# Antibody variants against ThiS

The target is the bacterial thiamine biosynthesis protein ThiS.

Target sequence: MGRLIVANRRGHQVVEWPDTDTDTEEALEQIAIAERIIEEARAHGALISKKVDGQHVLDRAPFDPEAEEYQIVAPIAGG

Starting antibody Fv, with heavy (HC) and light (LC) chains each numbered sequentially: VH: QVQLVQSGAEVKKPGSSVKVSCKASGYAFTDYMMHWVRQAPGQGLEWMGDIAILIDLKDYNQRFKGRVTITADESTSTAYMELSSLRSEDTAVYYCARGQDSYSSYLDIWGQGTLVTVSS VL: DIVMTQTPLSLSVTPGQPASISCRSSQSLISSYGNLYLHWYLQKPGQSPQLLIYEASNRASGVPDRFSGSGSGTDFTLKISRVEAEDVGVYYCMQNARPHFTFGQGTKLEIK

Predicted complex (target, then binder):
């Protein structure tokens, strides 16, 4: 189970997708939704981080459904 | 005025490390990313990595895998780049450059550059 | 890495004449939302690079309107409508799409 954490003014939201060894149409749709959310966030200027070896790093690579966790990080504090 | 002022030129031996500083003034230091770019003599520009200062997240060019470390000190508005295990091919001018704190981080203000010479 | 190829690598231009520099990328630099991840820099002799054009077509602050950028996808162009002596230097395109930022090889502009 992979997860995407979205931090914004309304608090902390989580989007999840199933492990890639799950081939159902529903699972593939959930993976596509997570990818689209990340791409939309990038298009609006948000920073993306990915958890690698227990630590978050800035991420500019294509979406990896094998990733444990992504985080969308607002570039400006406040608001 | 927005300014990036870098530390002075350095001469280093192969196998050693160098740490270049970049002091920012005239803007809110944590509102922007800081990037590092180098230029070998007579060559083009090569991106080394960056730091999103407010959240302390970094990205590195894999060509430098494990040799480059980028940090920032908010209290002095100063960014640092350290390159270890120096080789002669690391002789270059090293620039810091301010970028937008966003996915599309284009580099709008550049430091004056720091010449690092690696020779025996 | 995305390879950025500039043409020509050298230009010699009579003052007052136009100049045009092409930049091609090995992968598309436009997002599905229309963002363009291509930027232009000028490095004047003995100086640091300076931003000219960001996101393909937007002039940076203080850049004269004789500079313009255009293009999409993999093909981008920087134009100078009337070259002046102060425009000499090396022009670089840069992509910041993914995974790492990469620059073109540079185009040296000289005055005839």
């Amino acid at each position: 189970m992979g997860r995407l954490i979205v931090a914004n003014r309304r608090g902390h939201q989580v989007v999840e997708w199933p492990d890639t060894d799950t081939d159902t149409e529903e699972a593939l749709e959930q993976i596509a939704i997570a990818e689209r959310i990340i791409e939309e966030a990038r298009a609006h200027g948000a920073l993306i981080s990915k958890k690698v070896d227990g630590q978050h790093v800035l991420d500019r690579a294509p979406f990896d459904p094998e990733a444990e966790e992504y985080q969308i990080v607002a570039p400006i504090a406040g608001g | 005025q927005v300014q990036l002022v870098q530390s002075g030129a350095e001469v280093k031996k192969p196998g050693s490390s160098v740490k270049v500083s970049c002091k920012a003034s005239g803007y809110a230091f944590t509102d922007y990313m800081m990037h590092w770019v180098r230029q070998a003599p007579g060559q083009g520009l090569e991106w080394m990595g960056d730091i999103a200062i407010l959240i302390d997240l970094k990205d590195y060019n894999q060509r430098f895998k494990g040799r480059v470390t980028i940090t920032a000190d908010e209290s002095t508005s100063t960014a640092y780049m350290e390159l270890s295990s120096l080789r002669s091919e690391d002789t270059a001018v090293y620039y810091c450059a301010r970028g937008q704190d966003s996915y599309s981080s284009y580099l709008d203000i550049w430091g004056q550059g720091t010449l690092v010479t690696v020779s025996s | 890495d995305i390879v950025m190829t500039q043409t020509p690598l050298s230009l010699s231009v009579t003052p007052g004449q136009p100049a045009s520099i092409s930049c091609r990328s090995s992968q598309s630099l436009i997002s599905s939302y229309g963002n363009l991840y291509l930027h232009w820099y000028l490095q004047k002799p003995g100086q640091s690079p300076q931003l000219l054009i960001y996101e393909a077509s937007n002039r940076a602050s203080g850049v004269p309107d004789r500079f313009s950028g255009s293009g999409s996808g993999t093909d981008f162009t920087l134009k100078i409508s009337r070259v002046e002596a102060e425009d000499v230097g090396v022009y670089y395109c840069m992509q910041n799409a993914r995974p790492h930022f990469t620059f073109g090889q540079g185009t040296k502009l000289e005055i005839k």

Every structure here is a model, and every gain or loss in binding is a prediction drawn from the modeled interface, not a measurement.

## The heavy-chain loops around target L47 and L58

The first variant, HC M33I in CDR-H1, gives a predicted loss. The methionine lies at the edge of contact with target L47, L58 and R60, and the isoleucine variant cannot be placed reliably on ThiS. A side chain that branches near the backbone may fit less easily than flexible methionine, though such light contacts offer little evidence.

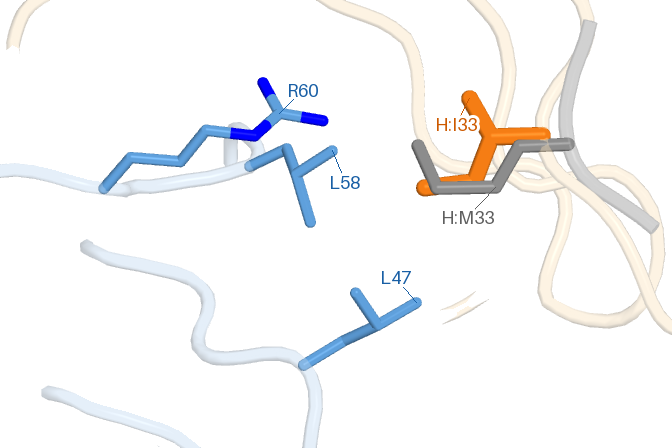
HC M33I is shown with the old side chain in gray, the new one in orange, and target L47, L58 and R60 in blue. Throughout, dashed lines are the polar contacts of just the one model drawn; the description keeps to bonds found in a majority of the models.

HC L57F, in CDR-H2, is also a predicted loss. The leucine rests against H56 and L58 on a target strand, whereas phenylalanine leaves the binding arrangement uncertain. The rigid ring is plausibly a poorer match for this surface.

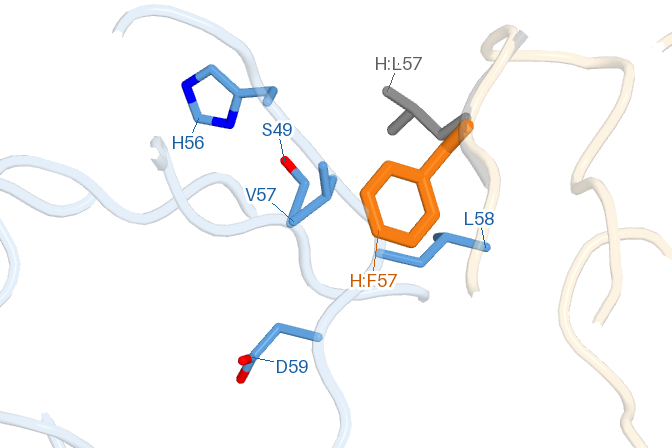
HC L57F is overlaid on the parent's pose, beside target S49, H56, V57 and L58.

With HC Y103M in CDR-H3, predicted binding is essentially unchanged, and the parent sequence keeps its tyrosine. That residue lies against target R42 and R60 and forms a backbone hydrogen bond with target G45. Methionine keeps the packing, extends it to target L47, I48, L58 and D59, and makes backbone hydrogen bonds with target A46 and R60 instead. Other contacts appear too, including HC A52 against target L58. A longer list of contacts need not mean a better interface.

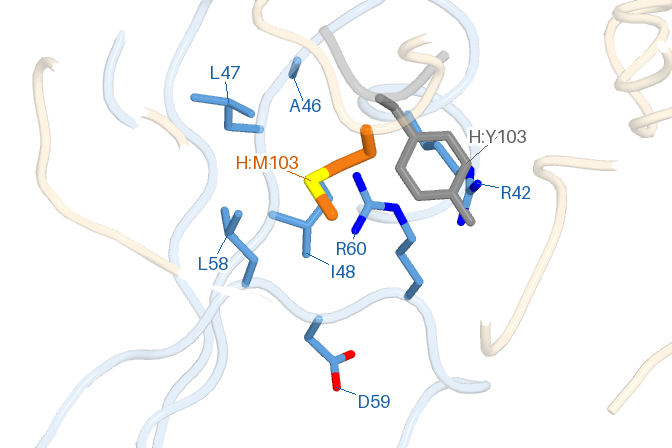
HC Y103M appears among target R42, A46, L47, I48, L58, D59 and R60.

Next door, HC S102N brings a predicted loss. Serine only grazes target G45 and L47, and the asparagine variant has no dependable modeled position. One reading is that CDR-H3 has little spare room beside this target loop.

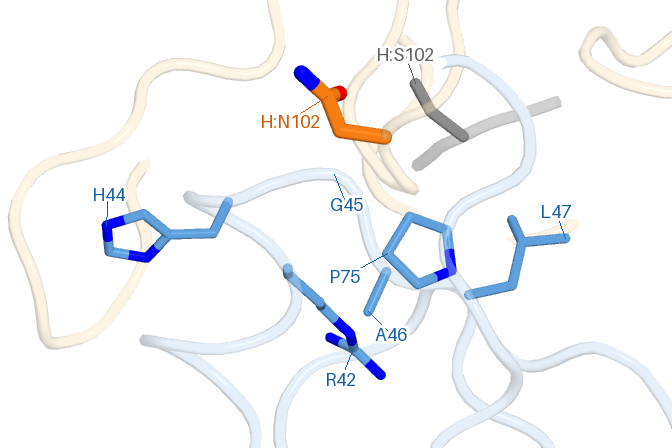
HC S102N is drawn with target R42, H44, G45, A46, L47 and P75.

## Charged residues near target R60 and P62

Combining HC D59R in CDR-H2 with LC R98Q in CDR-L3 produces a predicted loss. In the parent sequence, HC D59 contacts target L58 and forms a salt bridge with target R60, while LC R98 leans on target P62. The variant's contacts are uncertain. Putting a positive charge where an aspartate paired with an arginine is a likely cost, but the effects of the substitutions cannot be separated.

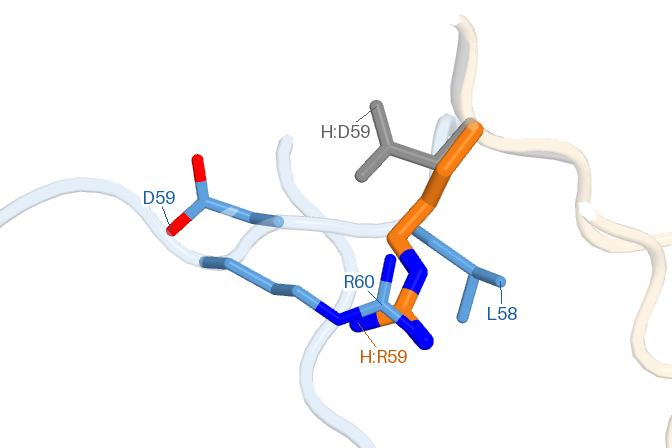
HC D59R is superimposed on the parent's pose, with target L58, D59 and R60.

LC R98V on its own leads to a predicted loss. Arginine's long side chain reaches target P62, and short, branched valine may be unable to replace it. The variant's model is too uncertain to confirm that.

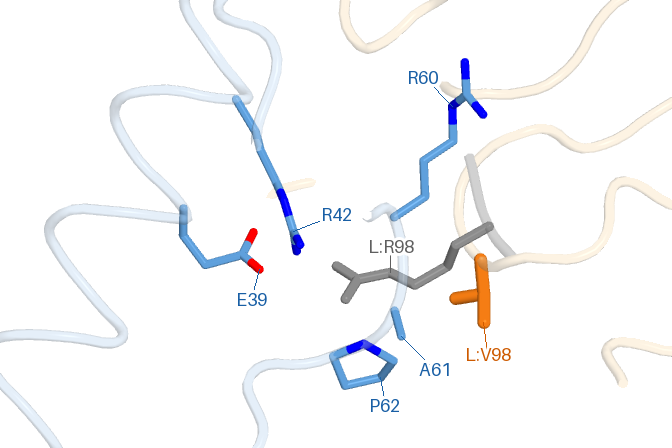
LC R98V is shown near target E39, R42, R60, A61 and P62.

A predicted loss also follows LC R98E. Glutamate might seem suited to a neighborhood containing target R42 and R60, yet no clear arrangement emerges to replace the parent's contact with target P62. Opposite charges nearby are evidently not enough, and the starting design remains the parent sequence.

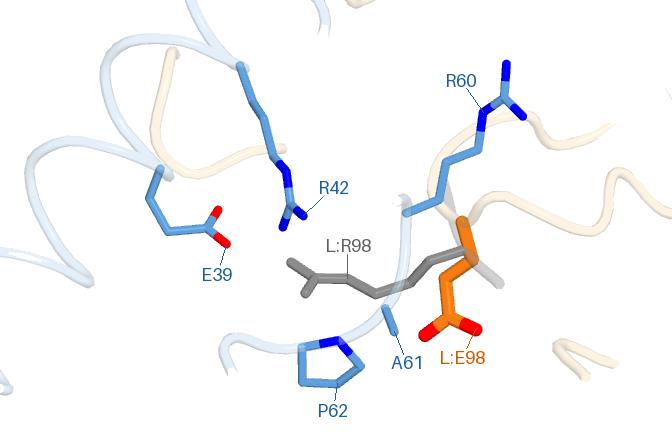
LC R98E is laid over the parent's pose, alongside target E39, R42, R60 and P62.

## CDR-H2 and the light-chain loops

Together, HC L54K in CDR-H2 and LC P99S in CDR-L3 give a large predicted gain. HC L54 has no consistent partner, whereas lysine lies against target I76, presumably using the hydrocarbon part of its side chain. LC P99 only brushes target R60, whereas serine settles against it, perhaps because removing proline frees the loop's backbone. HC M33 also closes on target L47, and HC Y103 on target G45. Neither substitution can be credited alone, and both enter the parent sequence.

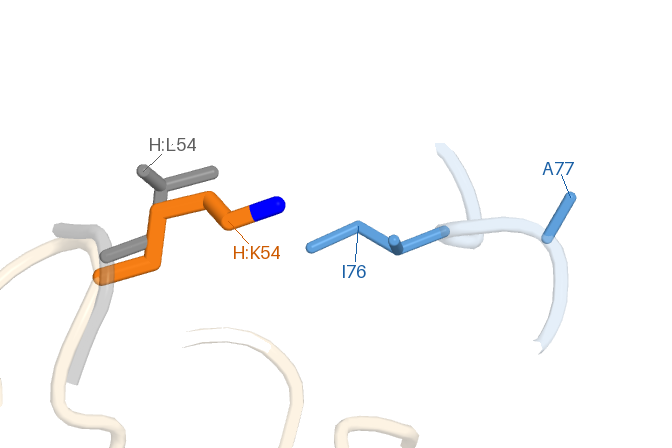
HC L54K is pictured with target I76 and A77.

On this new parent sequence, HC A52L in CDR-H2 causes a large predicted loss. Alanine sits against target L58, while leucine contacts target L47 instead. The switch suggests that the larger side chain cannot occupy alanine's space and disturbs the fit around it, even though its new partner is also hydrophobic.

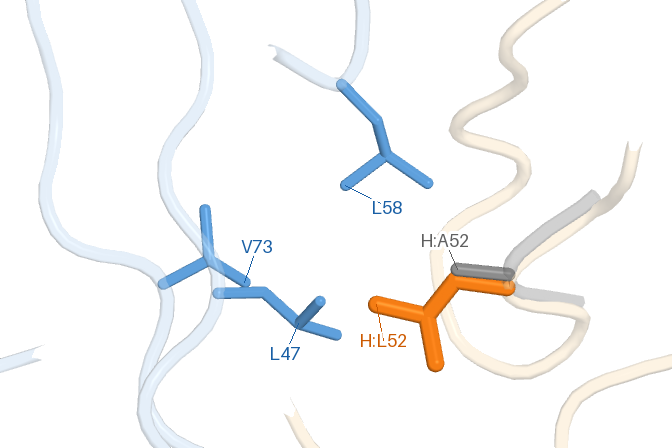
HC A52L is seen beside target L47, L58 and V73.

For HC D50M in CDR-H2 paired with LC S31F in CDR-L1, the result is a large predicted loss. HC D50 forms a salt bridge with target R60, and LC S31 skims target A43. The variant yields no trustworthy complex. Neutral methionine cannot supply the charge pairing, which is a likely cause, although the bulky phenylalanine could contribute.

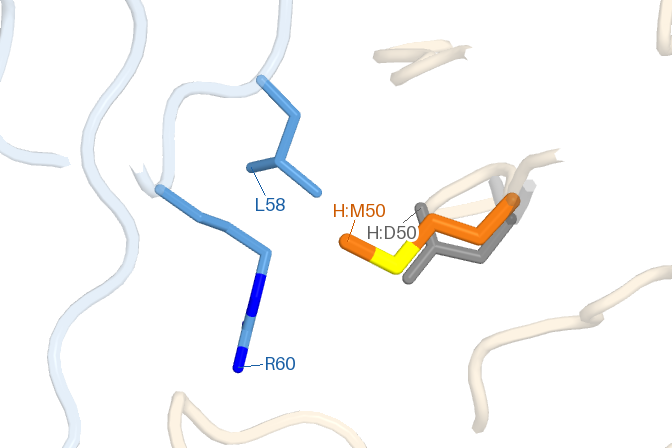
HC D50M is displayed with target L58 and R60.

LC R98G comes out as a predicted loss. In this parent sequence the arginine makes only glancing contact with target R60 and P62, and glycine retains just the touch on R60. Those contacts hardly explain the result, though glycine may leave CDR-L3 too flexible.

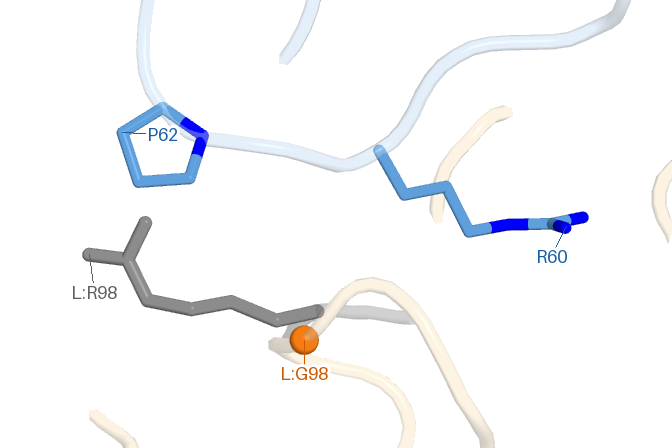
LC R98G appears next to target R60 and P62.

## CDR-H3 and CDR-L1 along the target's loops and helix

HC D101Y, in CDR-H3, yields a predicted gain and joins the parent sequence. Aspartate scarcely reaches target L47 and I76. Tyrosine lies against both, and its backbone forms a hydrogen bond with that of I76. HC D31 also comes to rest on target I76. An aromatic ring probably suits this hydrophobic patch better than a carboxylate, which is costly to remove from water.

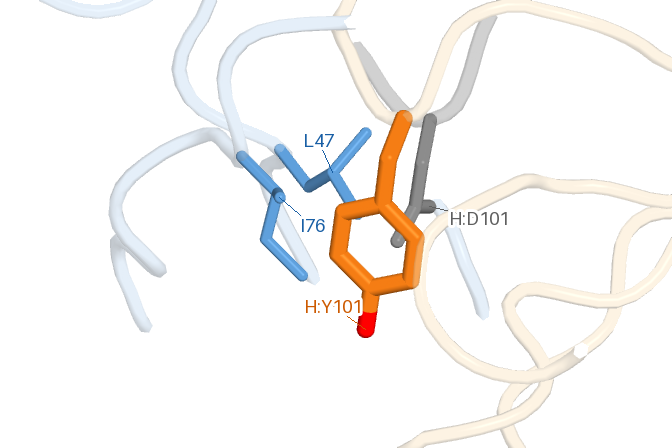
HC D101Y is drawn with target L47 and I76.

The pairing of HC S102G with LC R98G results in a large predicted loss. HC S102 now makes a hydrogen bond to the backbone of target G45, and LC R98 sits near the like charge of target R42. Where the glycines would lie is unclear. Removing the arginine could relieve repulsion, but LC R98G alone is already unfavorable in the previous parent sequence. Losing the serine's hydroxyl and loosening CDR-H3 may add to the cost.

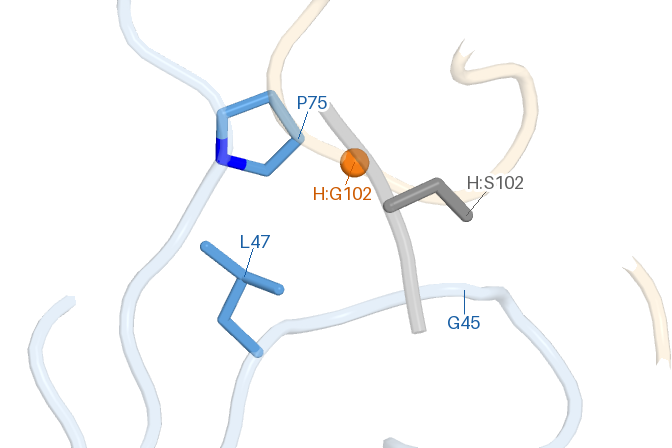
HC S102G is shown among target G45, L47 and P75.

LC S31N leaves predicted binding about level and is not kept. Serine has no stable contact here, and asparagine just reaches A43 on the target helix. Meanwhile, LC N35 loses its hydrogen bond to the backbone of that same alanine, so the contacts shift without a net benefit.

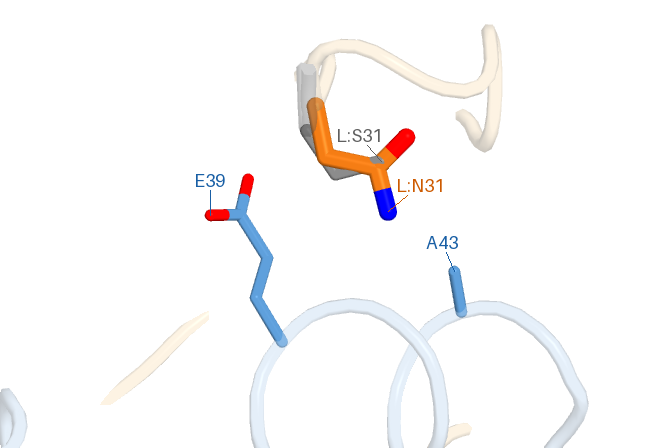
LC S31N is pictured near target E39 and A43.

Making HC Y101D and HC Y103A together gives a predicted loss. Aspartate at HC 101 gives up the packing and backbone bond with target I76 and only grazes target L47, while HC D31 also loses contact with I76. Alanine at HC 103 still meets target R42 but lets go of G45 and R60. Since HC Y101D undoes an earlier gain, it could account for the outcome, and the cost of HC Y103A alone remains unknown.

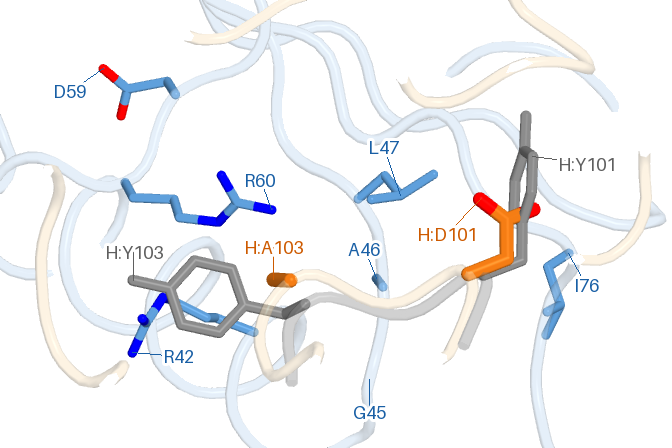
HC Y103A and HC Y101D appear with target R42, G45, L47, R60 and I76.

## The target's strands and the interface rim

In CDR-H2, HC I55M with HC L57F registers a predicted loss. Isoleucine rests on target V73, which methionine hardly reaches. Phenylalanine keeps leucine's contacts with target H56 and L58 and adds S49 and V73. Despite that wider reach, the outcome matches HC L57F alone, so the ring may again be a poor fit. The methionine's share is unresolved.

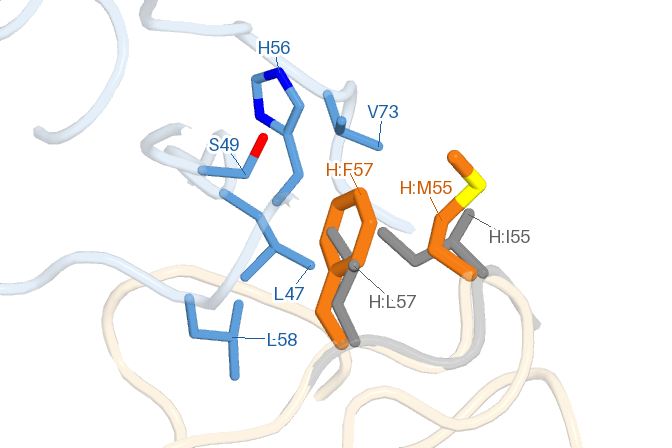
HC L57F and HC I55M are displayed with target L47, S49, H56, L58 and V73.

HC I55D produces a predicted gain and is carried into the parent sequence. Aspartate, like methionine, retains only a faint contact with target V73, so its own packing does not explain the result. The new contacts lie elsewhere: HC L57 now also meets target S49 and V57, and HC S102 sits closer against target G45. A smaller, polar residue may allow the neighboring parts of the antibody to seat better.

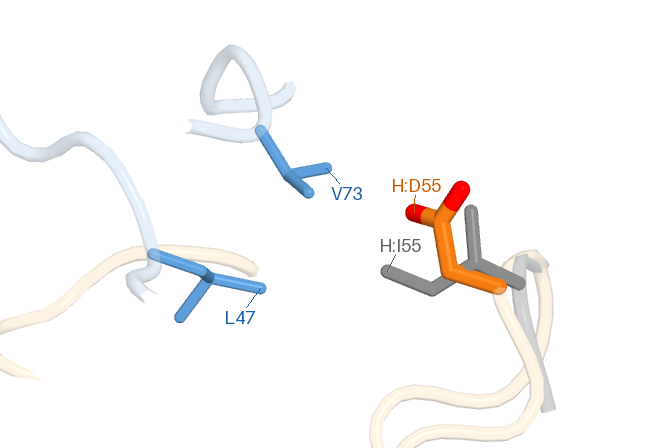
HC I55D is seen with target L47 and V73.

HC M34L in CDR-H1, combined with LC S31N, makes no appreciable difference to predicted binding, and neither is kept. HC 34 has no lasting contact with ThiS as either methionine or leucine. The asparagine again brushes target A43, while LC N35 again loses its hydrogen bond there.

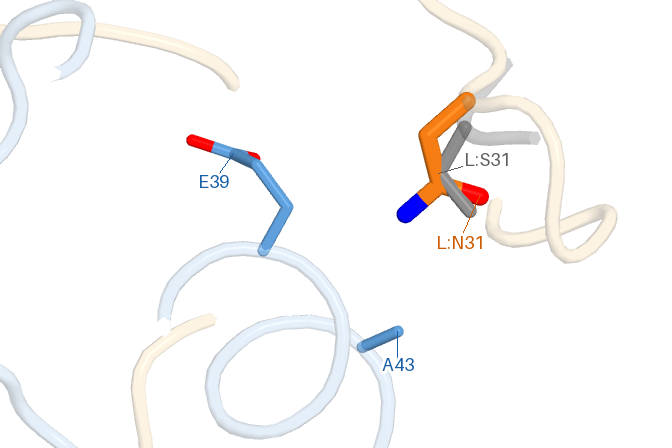
LC S31N is drawn beside target E39 and A43.

## What ThiS wants from a binder

The best design of the series carries HC L54K, HC I55D, HC D101Y and LC P99S. It shows a large predicted gain over the start, and its interface is modeled with confidence.

Its sequence: VH: QVQLVQSGAEVKKPGSSVKVSCKASGYAFTDYMMHWVRQAPGQGLEWMGDIAIKDDLKDYNQRFKGRVTITADESTSTAYMELSSLRSEDTAVYYCARGQYSYSSYLDIWGQGTLVTVSS VL: DIVMTQTPLSLSVTPGQPASISCRSSQSLISSYGNLYLHWYLQKPGQSPQLLIYEASNRASGVPDRFSGSGSGTDFTLKISRVEAEDVGVYYCMQNARSHFTFGQGTKLEIK

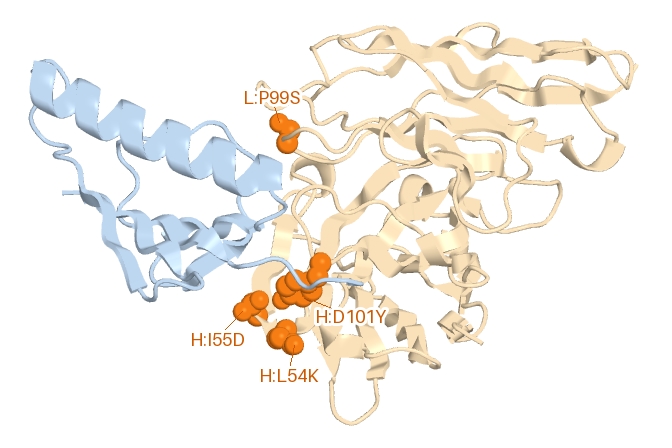
The whole complex is shown with ThiS in pale blue, the antibody in pale orange, and the side chains that differ from the start as orange spheres.

The predictions favor a binder that surrounds target R60. Aspartates at HC 50 and 59 supply salt bridges, LC F101 provides aromatic packing, and LC S99 makes a backbone hydrogen bond. Beside this site, HC K58 pairs with the backbone of target L58, and leucine at HC 57 covers the neighboring strand surface.

At target L47 and I76, the models favor side chains that offer hydrocarbon surface: tyrosine at HC 101, methionine at HC 33, and possibly lysine at HC 54, whose effect is not separated from that of LC S99. HC Y32, Q100 and Y101 extend the interface to target G79. Near target G45, serine is preferred at HC 102, while HC 103 accepts either tyrosine or methionine. LC Y33 and N35 meet the helix around target A43. Hydrophobicity is not favored everywhere, since aspartate outranks isoleucine at HC 55.

The predictions argue against extra bulk at HC 52, 57 and 102, isoleucine at HC 33, and the tested replacements of LC R98, modest as its contacts look. They also caution against removing the negative charges around target R60, although that evidence comes only from paired substitutions.